# Design review: a nanobody against LBUCD034_1189

The target is the UPF0346 protein LBUCD034_1189 from Lentilactobacillus.

Target sequence: MHKTFYQYLMTKRNPGSTDPEAEFANNAFYDQSFPKQEDEFDALSKYLEENASYLPTMEIFDSVWKEYQESF

Starting nanobody, numbered sequentially along the chain: EVQLVESGGGVVQPGGSLRLSCAASGFTLKGGALYWYRQAAGIERELIASILLKGYIQYVDSVKGRFTISRDNSENTMYLQMNSLRAEDTGLYYCAKAVDDDDDDDDDDILDNYWGQGTLVTVSS

Modelled complex:
């Protein structure tokens, strides 16, 4: 099976980095409500818009999502 | 020897307030990811509030506007202020701290917690 979006995002963890995608990954690692099995763009977008106080803009998610789709 | 000890639970009427404390020993709470969970009888333990890295805070919808999570670094203690309590808030409340388990496991998408023993909150007339 391919990686889930969450599994892909975790490959971007880089503690101490100021890179926006790394910061997203670093915070999502500790977000214990993150829907780790969710793999649909609309559902992930809704979750992040409603719950991810640590995500300053949805553009960061859009960028990681695009990279995830290209990683297949 | 990390230890988390909850206190402040008790019996309260609907609409009442309680403040729970979670005292840490063996480590500092500063800079860590911290959580409150609760467990009602017959239900799996439910995350209700978090303090994430850099102080980002999350709540589940059922407690938003009623509960407030906070941390006092000078006392090495986390708090949960619970207002407007309802019967469905009855349960055992646990504090938790995330463990970065790099030494034990190469699966970076799984996060363990240190857990307290829990403090009971009963909301009843």
């Amino acid at each position: 099976m391919h990686k889930t979006f969450y599994q892909y995002l975790m490959t971007k963890r880089n503690p101490g980095s100021t890179d926006p995608e790394a910061e997203f990954a670093n915070n999502a690692f500790y977000d214990q409500s993150f829907p780790k099995q969710e793999d649909e763009f609309d559902a992930l977008s809704k979750y992040l818009e409603e719950n991810a106080s640590y995500l300053p803009t949805m553009e960061i998610f859009d960028s990681v999502w695009k990279e995830y789709q290209e990683s297949f | 020897e990390v230890q988390l000890v909850e206190s402040g639970g008790g019996v309260v009427q609907p609409g009442g307030s309680l403040r729970l404390s979670c005292a840490a020993s063996g480590f500092t709470l500063k800079g860590g990811a911290l959580y409150w969970y609760r467990q009602a009888a017959g239900i799996e333990r439910e995350l209700i509030a978090s303090i994430l890295l850099k102080g980002y805070i999350q709540y589940v919808d059922s407690v938003k506007g009623r509960f407030t999570i906070s941390r006092d670094n000078s006392e090495n203690t986390m708090y949960l202020q619970m207002n407007s309590l309802r019967a469905e808030d009855t349960g055992l409340y646990y504090c938790a701290k995330a463990v970065d388990d790099d030494d034990d496991d190469d699966d970076d998408d799984i996060l363990d917690n240190y857990w307290g023993q829990g403090t009971l909150v009963t909301v009843s007339s």

All structures and outcomes here are computational predictions, and none has been tested by experiment.

Trial 1. The starting nanobody is the parent for three changes: alanine 33 to valine in CDR1, and aspartate 109 to phenylalanine and isoleucine 110 to threonine in CDR3. Ala33 rests on target Tyr30, Asp109 meets target Tyr6 and hydrogen-bonds to Gln7, and Ile110 grazes target Phe29. The variant scores above the parent and replaces it. Val33 and Thr110 keep the same partners, while Phe109 lies against target Met10 and Phe29. Binder Leu53 gains a backbone hydrogen bond to target Asn27, though binder Asn113 loses its bond to target Gln32. Covering a hydrophobic patch may help, but no change is tested alone.

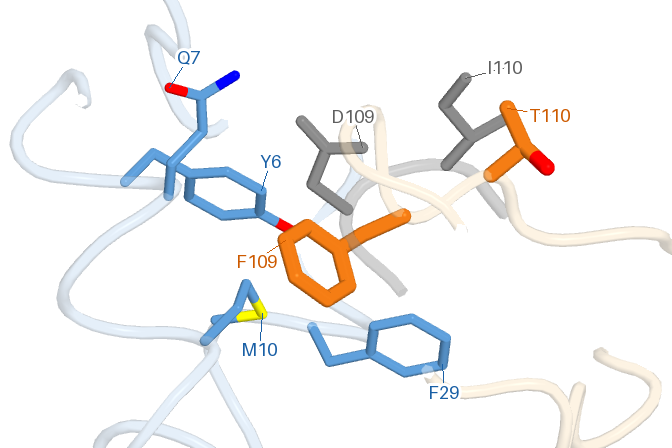
Aspartate 109 to phenylalanine and isoleucine 110 to threonine, with old side chains gray, new ones orange, and target Tyr6, Gln7, Met10 and Phe29 blue. Here and below, any dashes link polar atoms that lie close in one sampled model; the text goes by what most predictions agree on, which may be fewer bonds.

Trial 2. The changes are tyrosine 35 to glutamine in CDR1 and phenylalanine 109 to tyrosine. Tyr35 hydrogen-bonds to the target's Tyr30 backbone and to Gln32, which it also leans on; Phe109 covers target Met10 and Phe29. The variant is predicted to bind far worse. Gln35 only brushes its partners, and Tyr109 shifts to target Tyr6 and Met10. Glutamine probably lacks the reach and flat surface of the ring, although Tyr109 may share the blame.

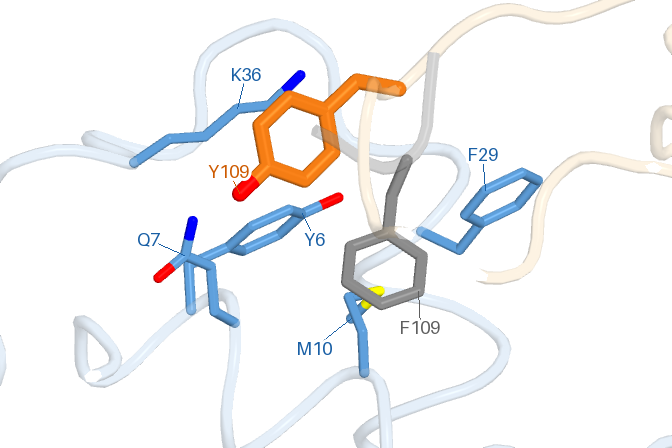
Phenylalanine 109 to tyrosine, near target Tyr6, Met10 and Phe29.

Trial 3. This trial combines tyrosine 35 to phenylalanine, aspartate 107 to tyrosine in CDR3, and phenylalanine 109 to tyrosine. Tyr35 and Phe109 sit as before, and Asp107 skims target Gln7. The set is predicted to be harmful. Phe35 still lies on target Gln32 but makes neither hydrogen bond, Tyr107 grazes target Thr11, and Tyr109 keeps target Met10 and Phe29. The missing hydroxyl at 35 is a plausible cause, though Tyr109 again confounds the comparison.

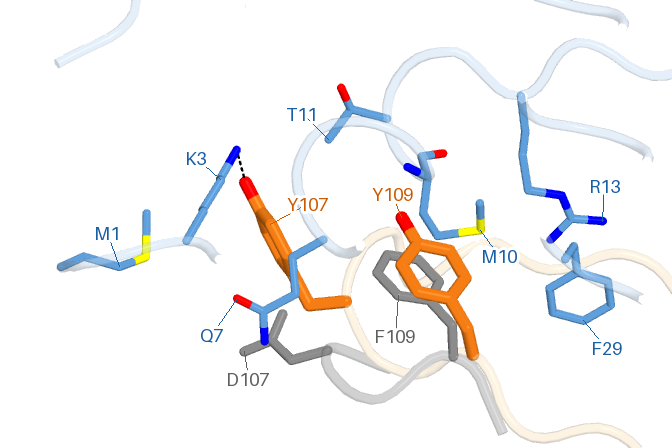
Phenylalanine 109 to tyrosine and aspartate 107 to tyrosine, near target Gln7, Met10, Thr11 and Phe29.

Trial 4. CDR2 takes leucine 53 to valine, tyrosine 56 to tryptophan and tyrosine 59 to asparagine. Leu53 nestles against target Asn26, Asn27 and Tyr30, Tyr56 lies on target Ser53 and Tyr54, and Tyr59 has no lasting partner. The variant scores far below the parent. It cannot be placed reliably on the target, so there are no new contacts to read. A shorter residue at 53 and a bulkier one at 56 may spoil the loop's fit.

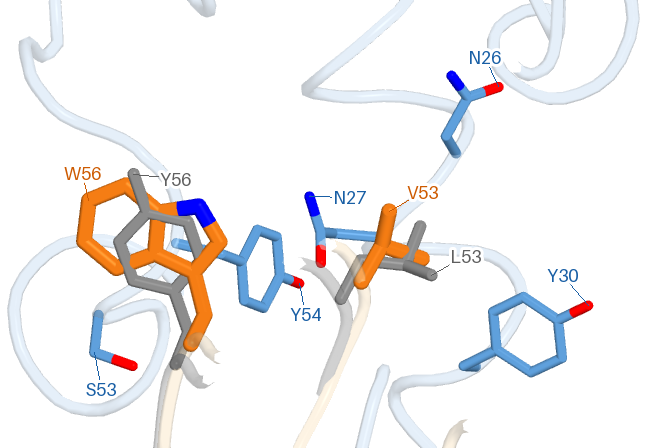
Leucine 53 to valine and tyrosine 56 to tryptophan, with target Asn26, Asn27, Tyr30, Ser53 and Tyr54.

Trial 5. The changes are lysine 54 to glycine in CDR2 and phenylalanine 109 to glycine. Lys54 forms a salt bridge with target Glu23, and Phe109 covers target Met10 and Phe29. The pair is predicted to be harmless, and the parent stays. Gly54 has no stable contact, and Gly109 only skims the target. Neither side chain appears essential, which cautions against crediting Phe109 alone for trial 1.

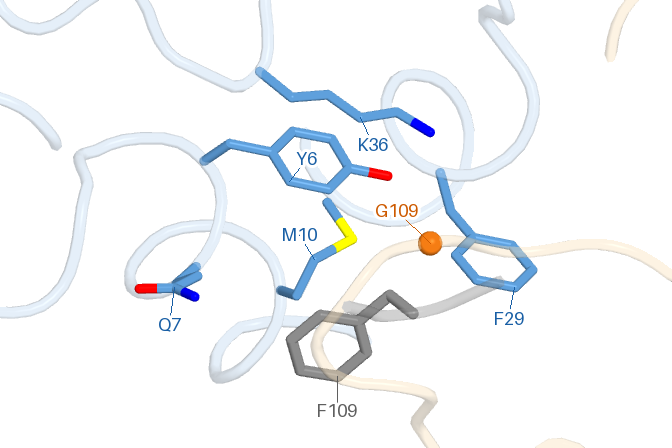
Phenylalanine 109 to glycine, near target Tyr6, Met10, Phe29 and Lys36.

Trial 6. Isoleucine 57 to leucine in CDR2 comes with asparagine 113 to leucine in CDR3. The Ile57 backbone hydrogen-bonds to target Ser53, and Asn113 lightly touches target Gln32. The variant is predicted to bind better and becomes the parent. Leu57 keeps the bond, Leu113 has no regular partner, and binder Leu111 loses contact with target Gln32. These contacts do not explain the gain.

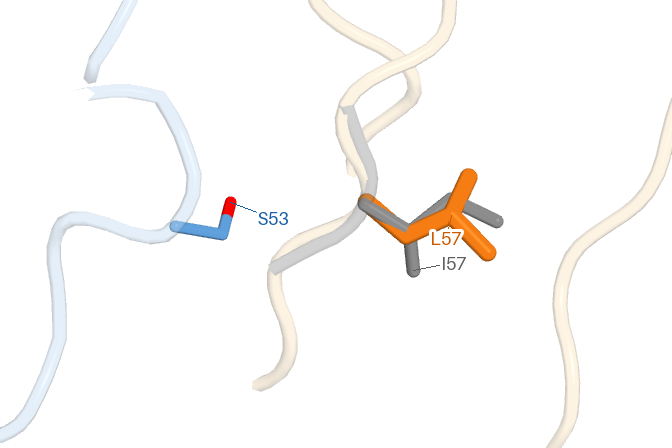
Isoleucine 57 to leucine, beside target Ser53.

Trial 7. The changes are tyrosine 56 to asparagine and, in CDR3, alanine 98 to isoleucine and aspartate 102 to tyrosine. Tyr56 lies on target Ser53 and Tyr54, Ala98 meets target Tyr30, and Asp102 forms a salt bridge with target Arg13. Together the changes are predicted to weaken binding. Asn56 retains only target Tyr54, Ile98 stays on target Tyr30, and Tyr102 finds no partner. Reduced packing or the lost charge pair may outweigh new CDR3 contacts with target Gln7 and Lys36.

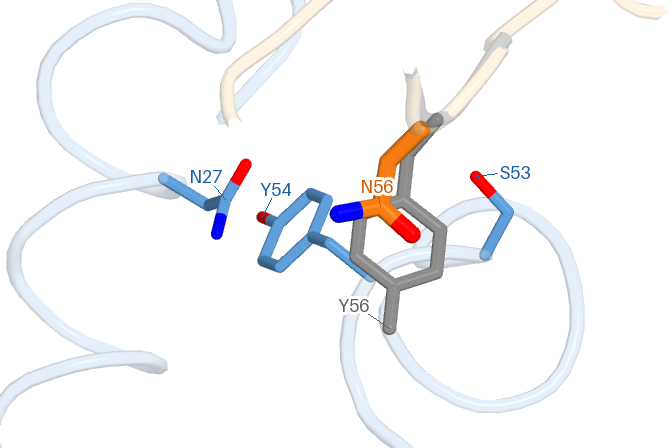
Tyrosine 56 to asparagine, with target Asn27, Ser53 and Tyr54.

Trial 8. Aspartate 104 to valine alters a CDR3 residue with no consistent target contact. The variant scores level with the parent and is not kept. Val104 reaches target Arg13 and Pro15, but this extra packing seems to add little.

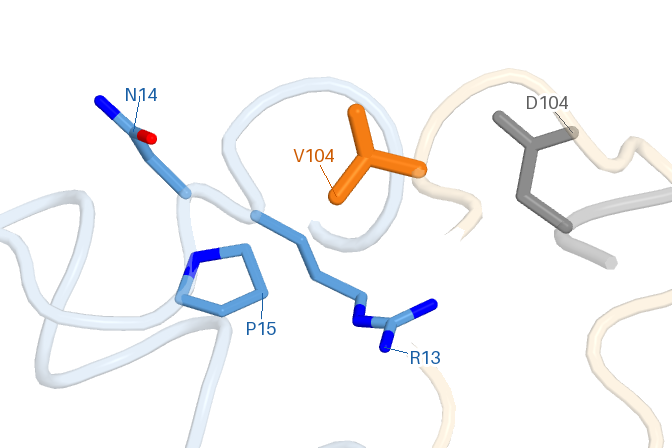
Aspartate 104 to valine, with the old binder overlaid on the new pose near target Arg13, Asn14 and Pro15.

Trial 9. Leucine 52 to glutamate in CDR2 joins aspartate 108 to isoleucine and threonine 110 to glutamine in CDR3. Leu52 sits against target Tyr30 and Tyr54, while the other two have no settled partners. The variant is predicted to bind far worse, and no dependable pose emerges. A charge in a spot flanked by aromatic rings is the likeliest cause, though it is not isolated.

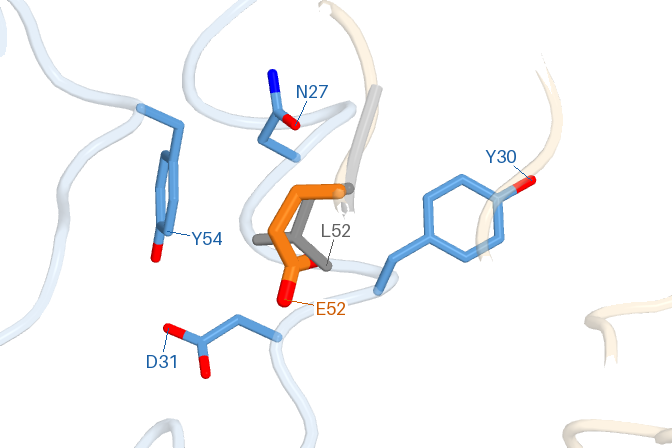
Leucine 52 to glutamate, with the variant overlaid on the parent's pose near target Tyr30, Asp31 and Tyr54.

Trial 10. The only change is leucine 53 to glutamine. Leu53 touches target Asn26, Asn27 and Tyr30, and its backbone hydrogen-bonds to Asn27. The change is predicted to be harmful. Gln53 keeps only the contact with target Tyr30. Leucine's branched, nonpolar end probably seats the loop against this helix in a way that glutamine does not.

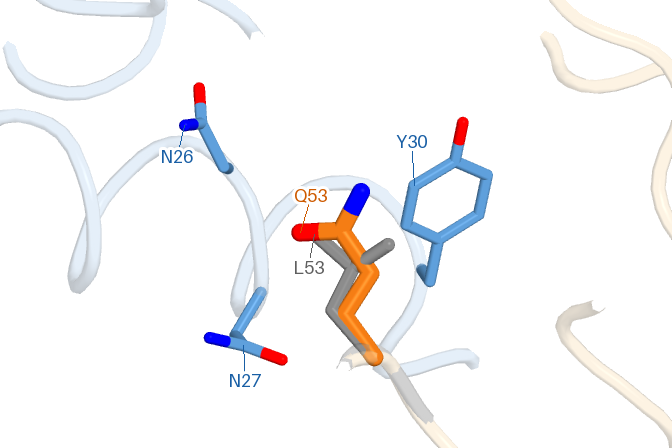
Leucine 53 to glutamine, with target Asn26, Asn27 and Tyr30.

Trial 11. Phenylalanine 109 to glutamine replaces the ring lying on target Met10 and Phe29. The change is predicted to be harmless but is not carried forward. Gln109 just brushes target Tyr6, Met10 and Phe29. As in trial 5, close packing here looks dispensable.

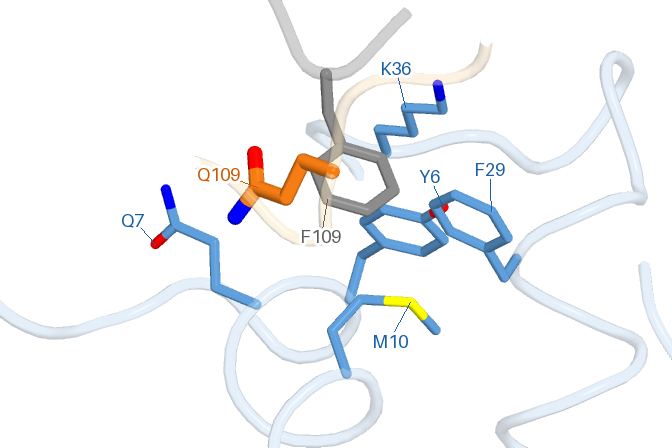
Phenylalanine 109 to glutamine, near target Tyr6, Met10 and Phe29.

Trial 12. The changes are tyrosine 56 to isoleucine, glutamine 58 to arginine and phenylalanine 109 to tyrosine. Gln58, in CDR2, hydrogen-bonds to target Asp31 and the Asn51 backbone; Tyr56 lies on target Ser53 and Tyr54, and Phe109 on target Met10 and Phe29. The variant scores far below the parent. Arg58 gains a salt bridge to target Asp31 and a hydrogen bond to Tyr47, Ile56 keeps its partners, and Tyr109 meets target Gln7 and Met10. However, binder Leu53 and Leu57 lose their backbone bonds to the target. CDR2 may be displaced at a cost that the new bonds cannot repay.

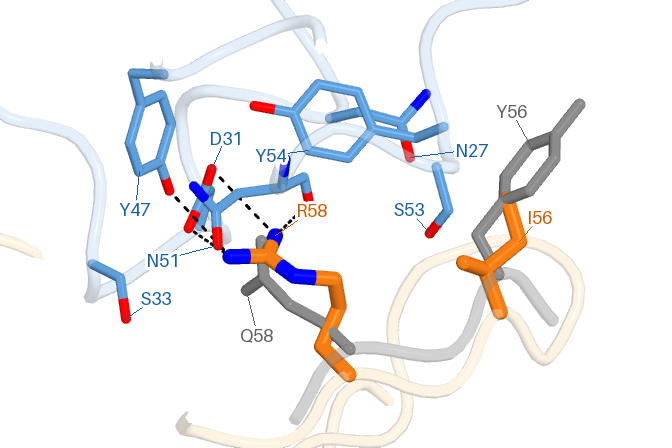
Glutamine 58 to arginine and tyrosine 56 to isoleucine, near target Asp31, Tyr47, Asn51, Ser53 and Tyr54.

Trial 13. Aspartate 108 to serine removes a CDR3 charge that has no regular partner. Predicted binding is about the same, and the parent stays. Ser108 is equally unengaged, while binder Phe109 trades target Phe29 for Gln7. This charge seems to matter little.

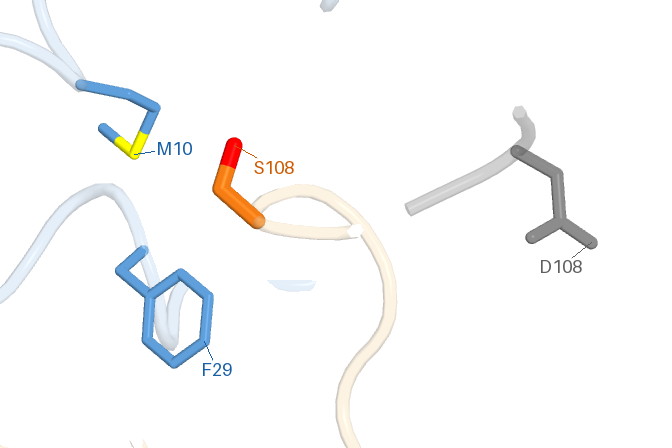
Aspartate 108 to serine, with the old binder overlaid on the new pose near target Met10 and Phe29.

Trial 14. Glycine 32 to alanine in CDR1 accompanies alanine 98 to proline and phenylalanine 109 to glycine. Gly32 has no lasting contact, Ala98 meets target Tyr30, and Phe109 covers target Met10 and Phe29. The variant scores about level with the parent and is set aside. Ala32 stays unengaged, Pro98 rests on target Tyr30, and the Gly109 backbone bonds to target Lys36. The changes could each be neutral or could offset one another.

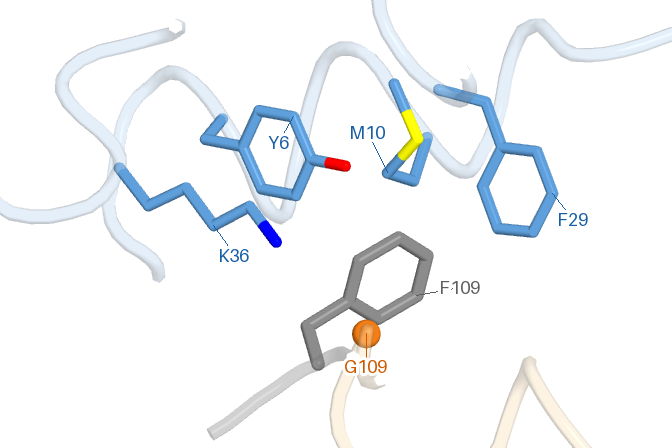
Phenylalanine 109 to glycine, with target Tyr6, Met10, Phe29 and Lys36.

Trial 15. Aspartate 108 to glutamine puts a longer, neutral side chain at a position without a stable partner. The change is predicted to be harmless and is not adopted. Gln108 grazes target Phe29, binder Tyr37 and Leu111 pick up target Gln32, and binder Phe109 again swaps target Phe29 for Gln7. These rearrangements apparently bring no net benefit.

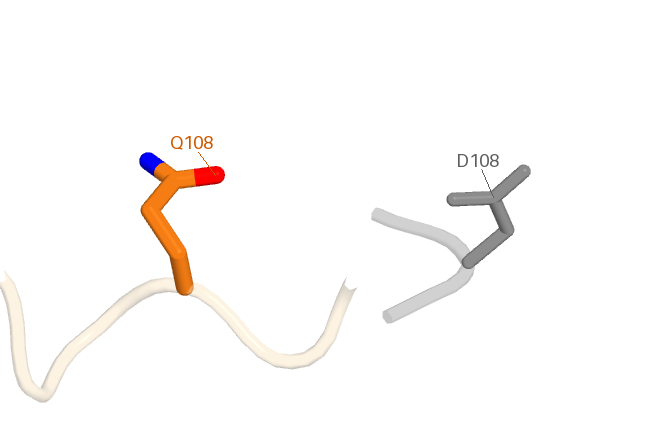
Aspartate 108 to glutamine, with the old binder overlaid on the new pose and no target residue near enough to draw.

Trial 16. Alanine 98 to proline is made alone, where CDR3 meets target Tyr30. It is predicted to strengthen binding, and the variant becomes the parent. Pro98 keeps that contact, and binder Phe109 adds target Gln7. Proline may steady the base of the long loop by restricting its backbone. If so, the accompanying changes in trial 14 probably mask that benefit.

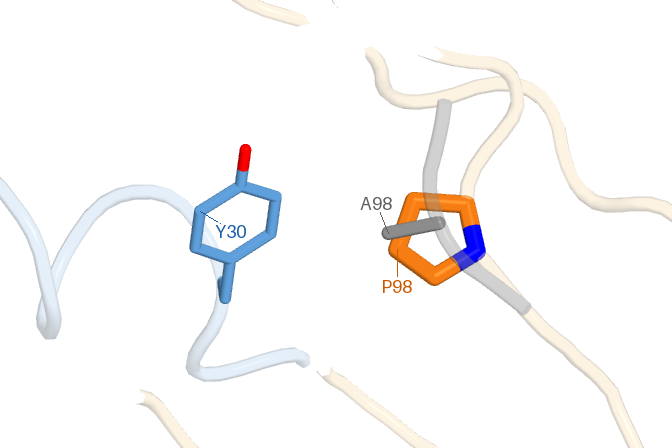
Alanine 98 to proline, beside target Tyr30.

Trial 17. The changes are glutamine 58 to leucine and proline 98 to valine. Gln58 hydrogen-bonds to target Asp31 and the Asn51 backbone, and Pro98 rests on target Tyr30. The variant is predicted to bind about as well as the parent, which stays. Leu58 lies against target Asp31 and Tyr54, and Val98 keeps target Tyr30. Binder Leu52 gains target Asn27, while binder Phe109 loses a backbone bond to target Lys36. Since valine serves here, modest extra bulk at 98 may explain trial 16 as well as rigidity does.

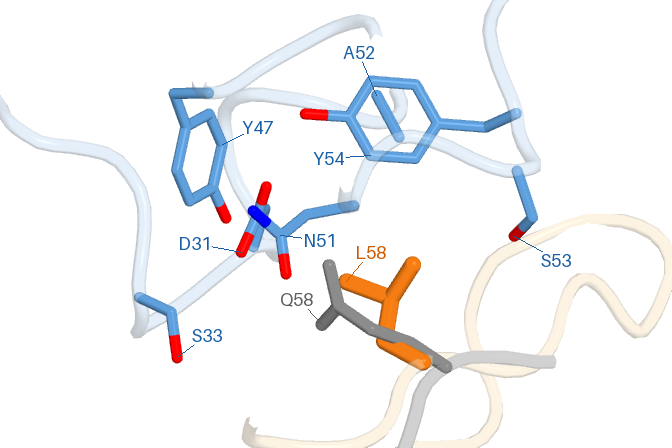
Glutamine 58 to leucine, near target Asp31, Asn51, Ala52 and Tyr54.

Trial 18. Glutamine 58 to leucine is paired with aspartate 112 to lysine in CDR3. Gln58 bonds to target Asp31 and Asn51, while Asp112 has no persistent contact. The pair is predicted to be harmless and is not kept. Leu58 and Leu52 make the same new contacts as in trial 17, and Lys112 finds no partner, which may be why reversing its charge is tolerated.

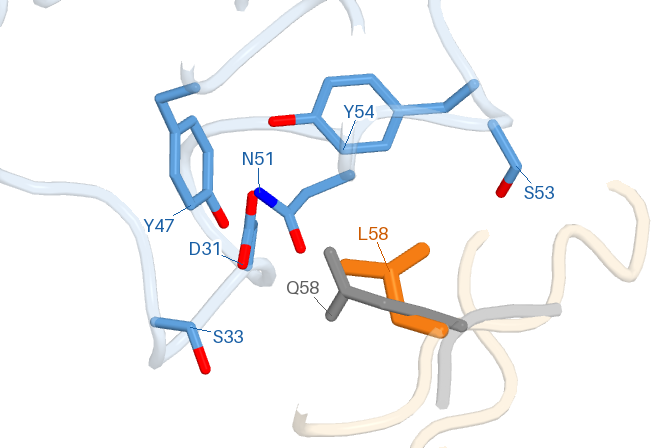
Glutamine 58 to leucine, near target Asp31, Tyr47, Asn51 and Tyr54.

Trial 19. Glutamine 58 to leucine is tested by itself, removing the amide that bonds to target Asp31 and Asn51. The variant scores level with the parent, which is retained. Leu58 again lies on target Asp31 and Tyr54, suggesting that packing can stand in for those hydrogen bonds.

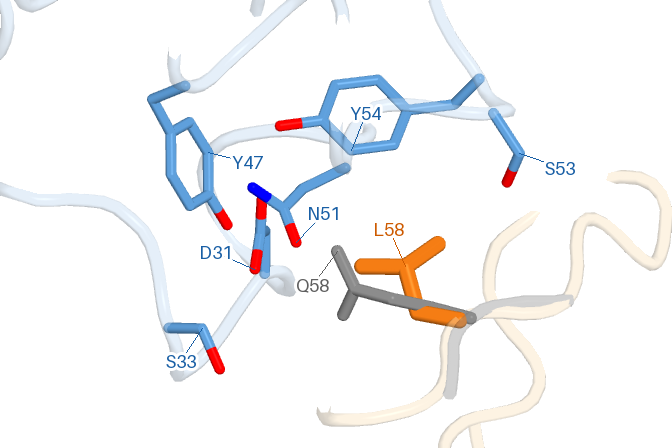
Glutamine 58 to leucine, with target Asp31, Asn51, Ser53 and Tyr54.

The best design comes from trial 16 and scores far above the start, with a confidently predicted interface. It carries Val33, Phe109 and Thr110 from trial 1, Leu57 and Leu113 from trial 6, and Pro98.

Final sequence: EVQLVESGGGVVQPGGSLRLSCAASGFTLKGGVLYWYRQAAGIERELIASILLKGYLQYVDSVKGRFTISRDNSENTMYLQMNSLRAEDTGLYYCAKPVDDDDDDDDDFTLDLYWGQGTLVTVSS

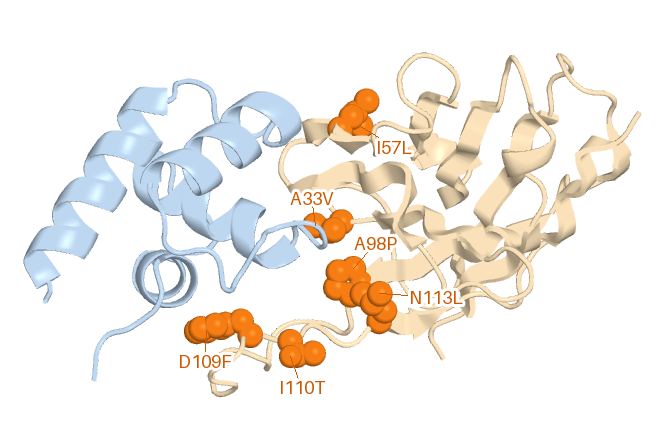
The final complex, with the target pale blue, the binder pale orange and side chains that differ from the start as orange spheres.

The predictions favor a binder that surrounds target Tyr30 with nonpolar side chains, here Val33, Leu52, Leu53, Pro98 and Leu111. Single changes support leucine at 53 and proline at 98, although valine also serves at 98 alongside Leu58. Combined changes suggest keeping binder Tyr35 for its bond to the target's Tyr30 backbone, and binder Tyr56 against target Ser53 and Tyr54. The backbone bonds from binder positions 53 and 57 to target Asn27 and Ser53 also appear worth preserving.

The predictions allow more freedom elsewhere in the binder. Position 58 accepts glutamine or leucine, the Lys54 salt bridge looks optional, and positions 104, 108 and 112 tolerate the replacements tried. Position 109 accepts phenylalanine, glutamine or glycine; tyrosine appears there only in combinations that score below their parent, so its own effect is unknown. The predictions argue against a polar residue like glutamine at 53 and, less certainly, against a charge at 52, replacing either Tyr35 or Tyr56, and arginine at 58 if its new contacts cost CDR2 its backbone bonds.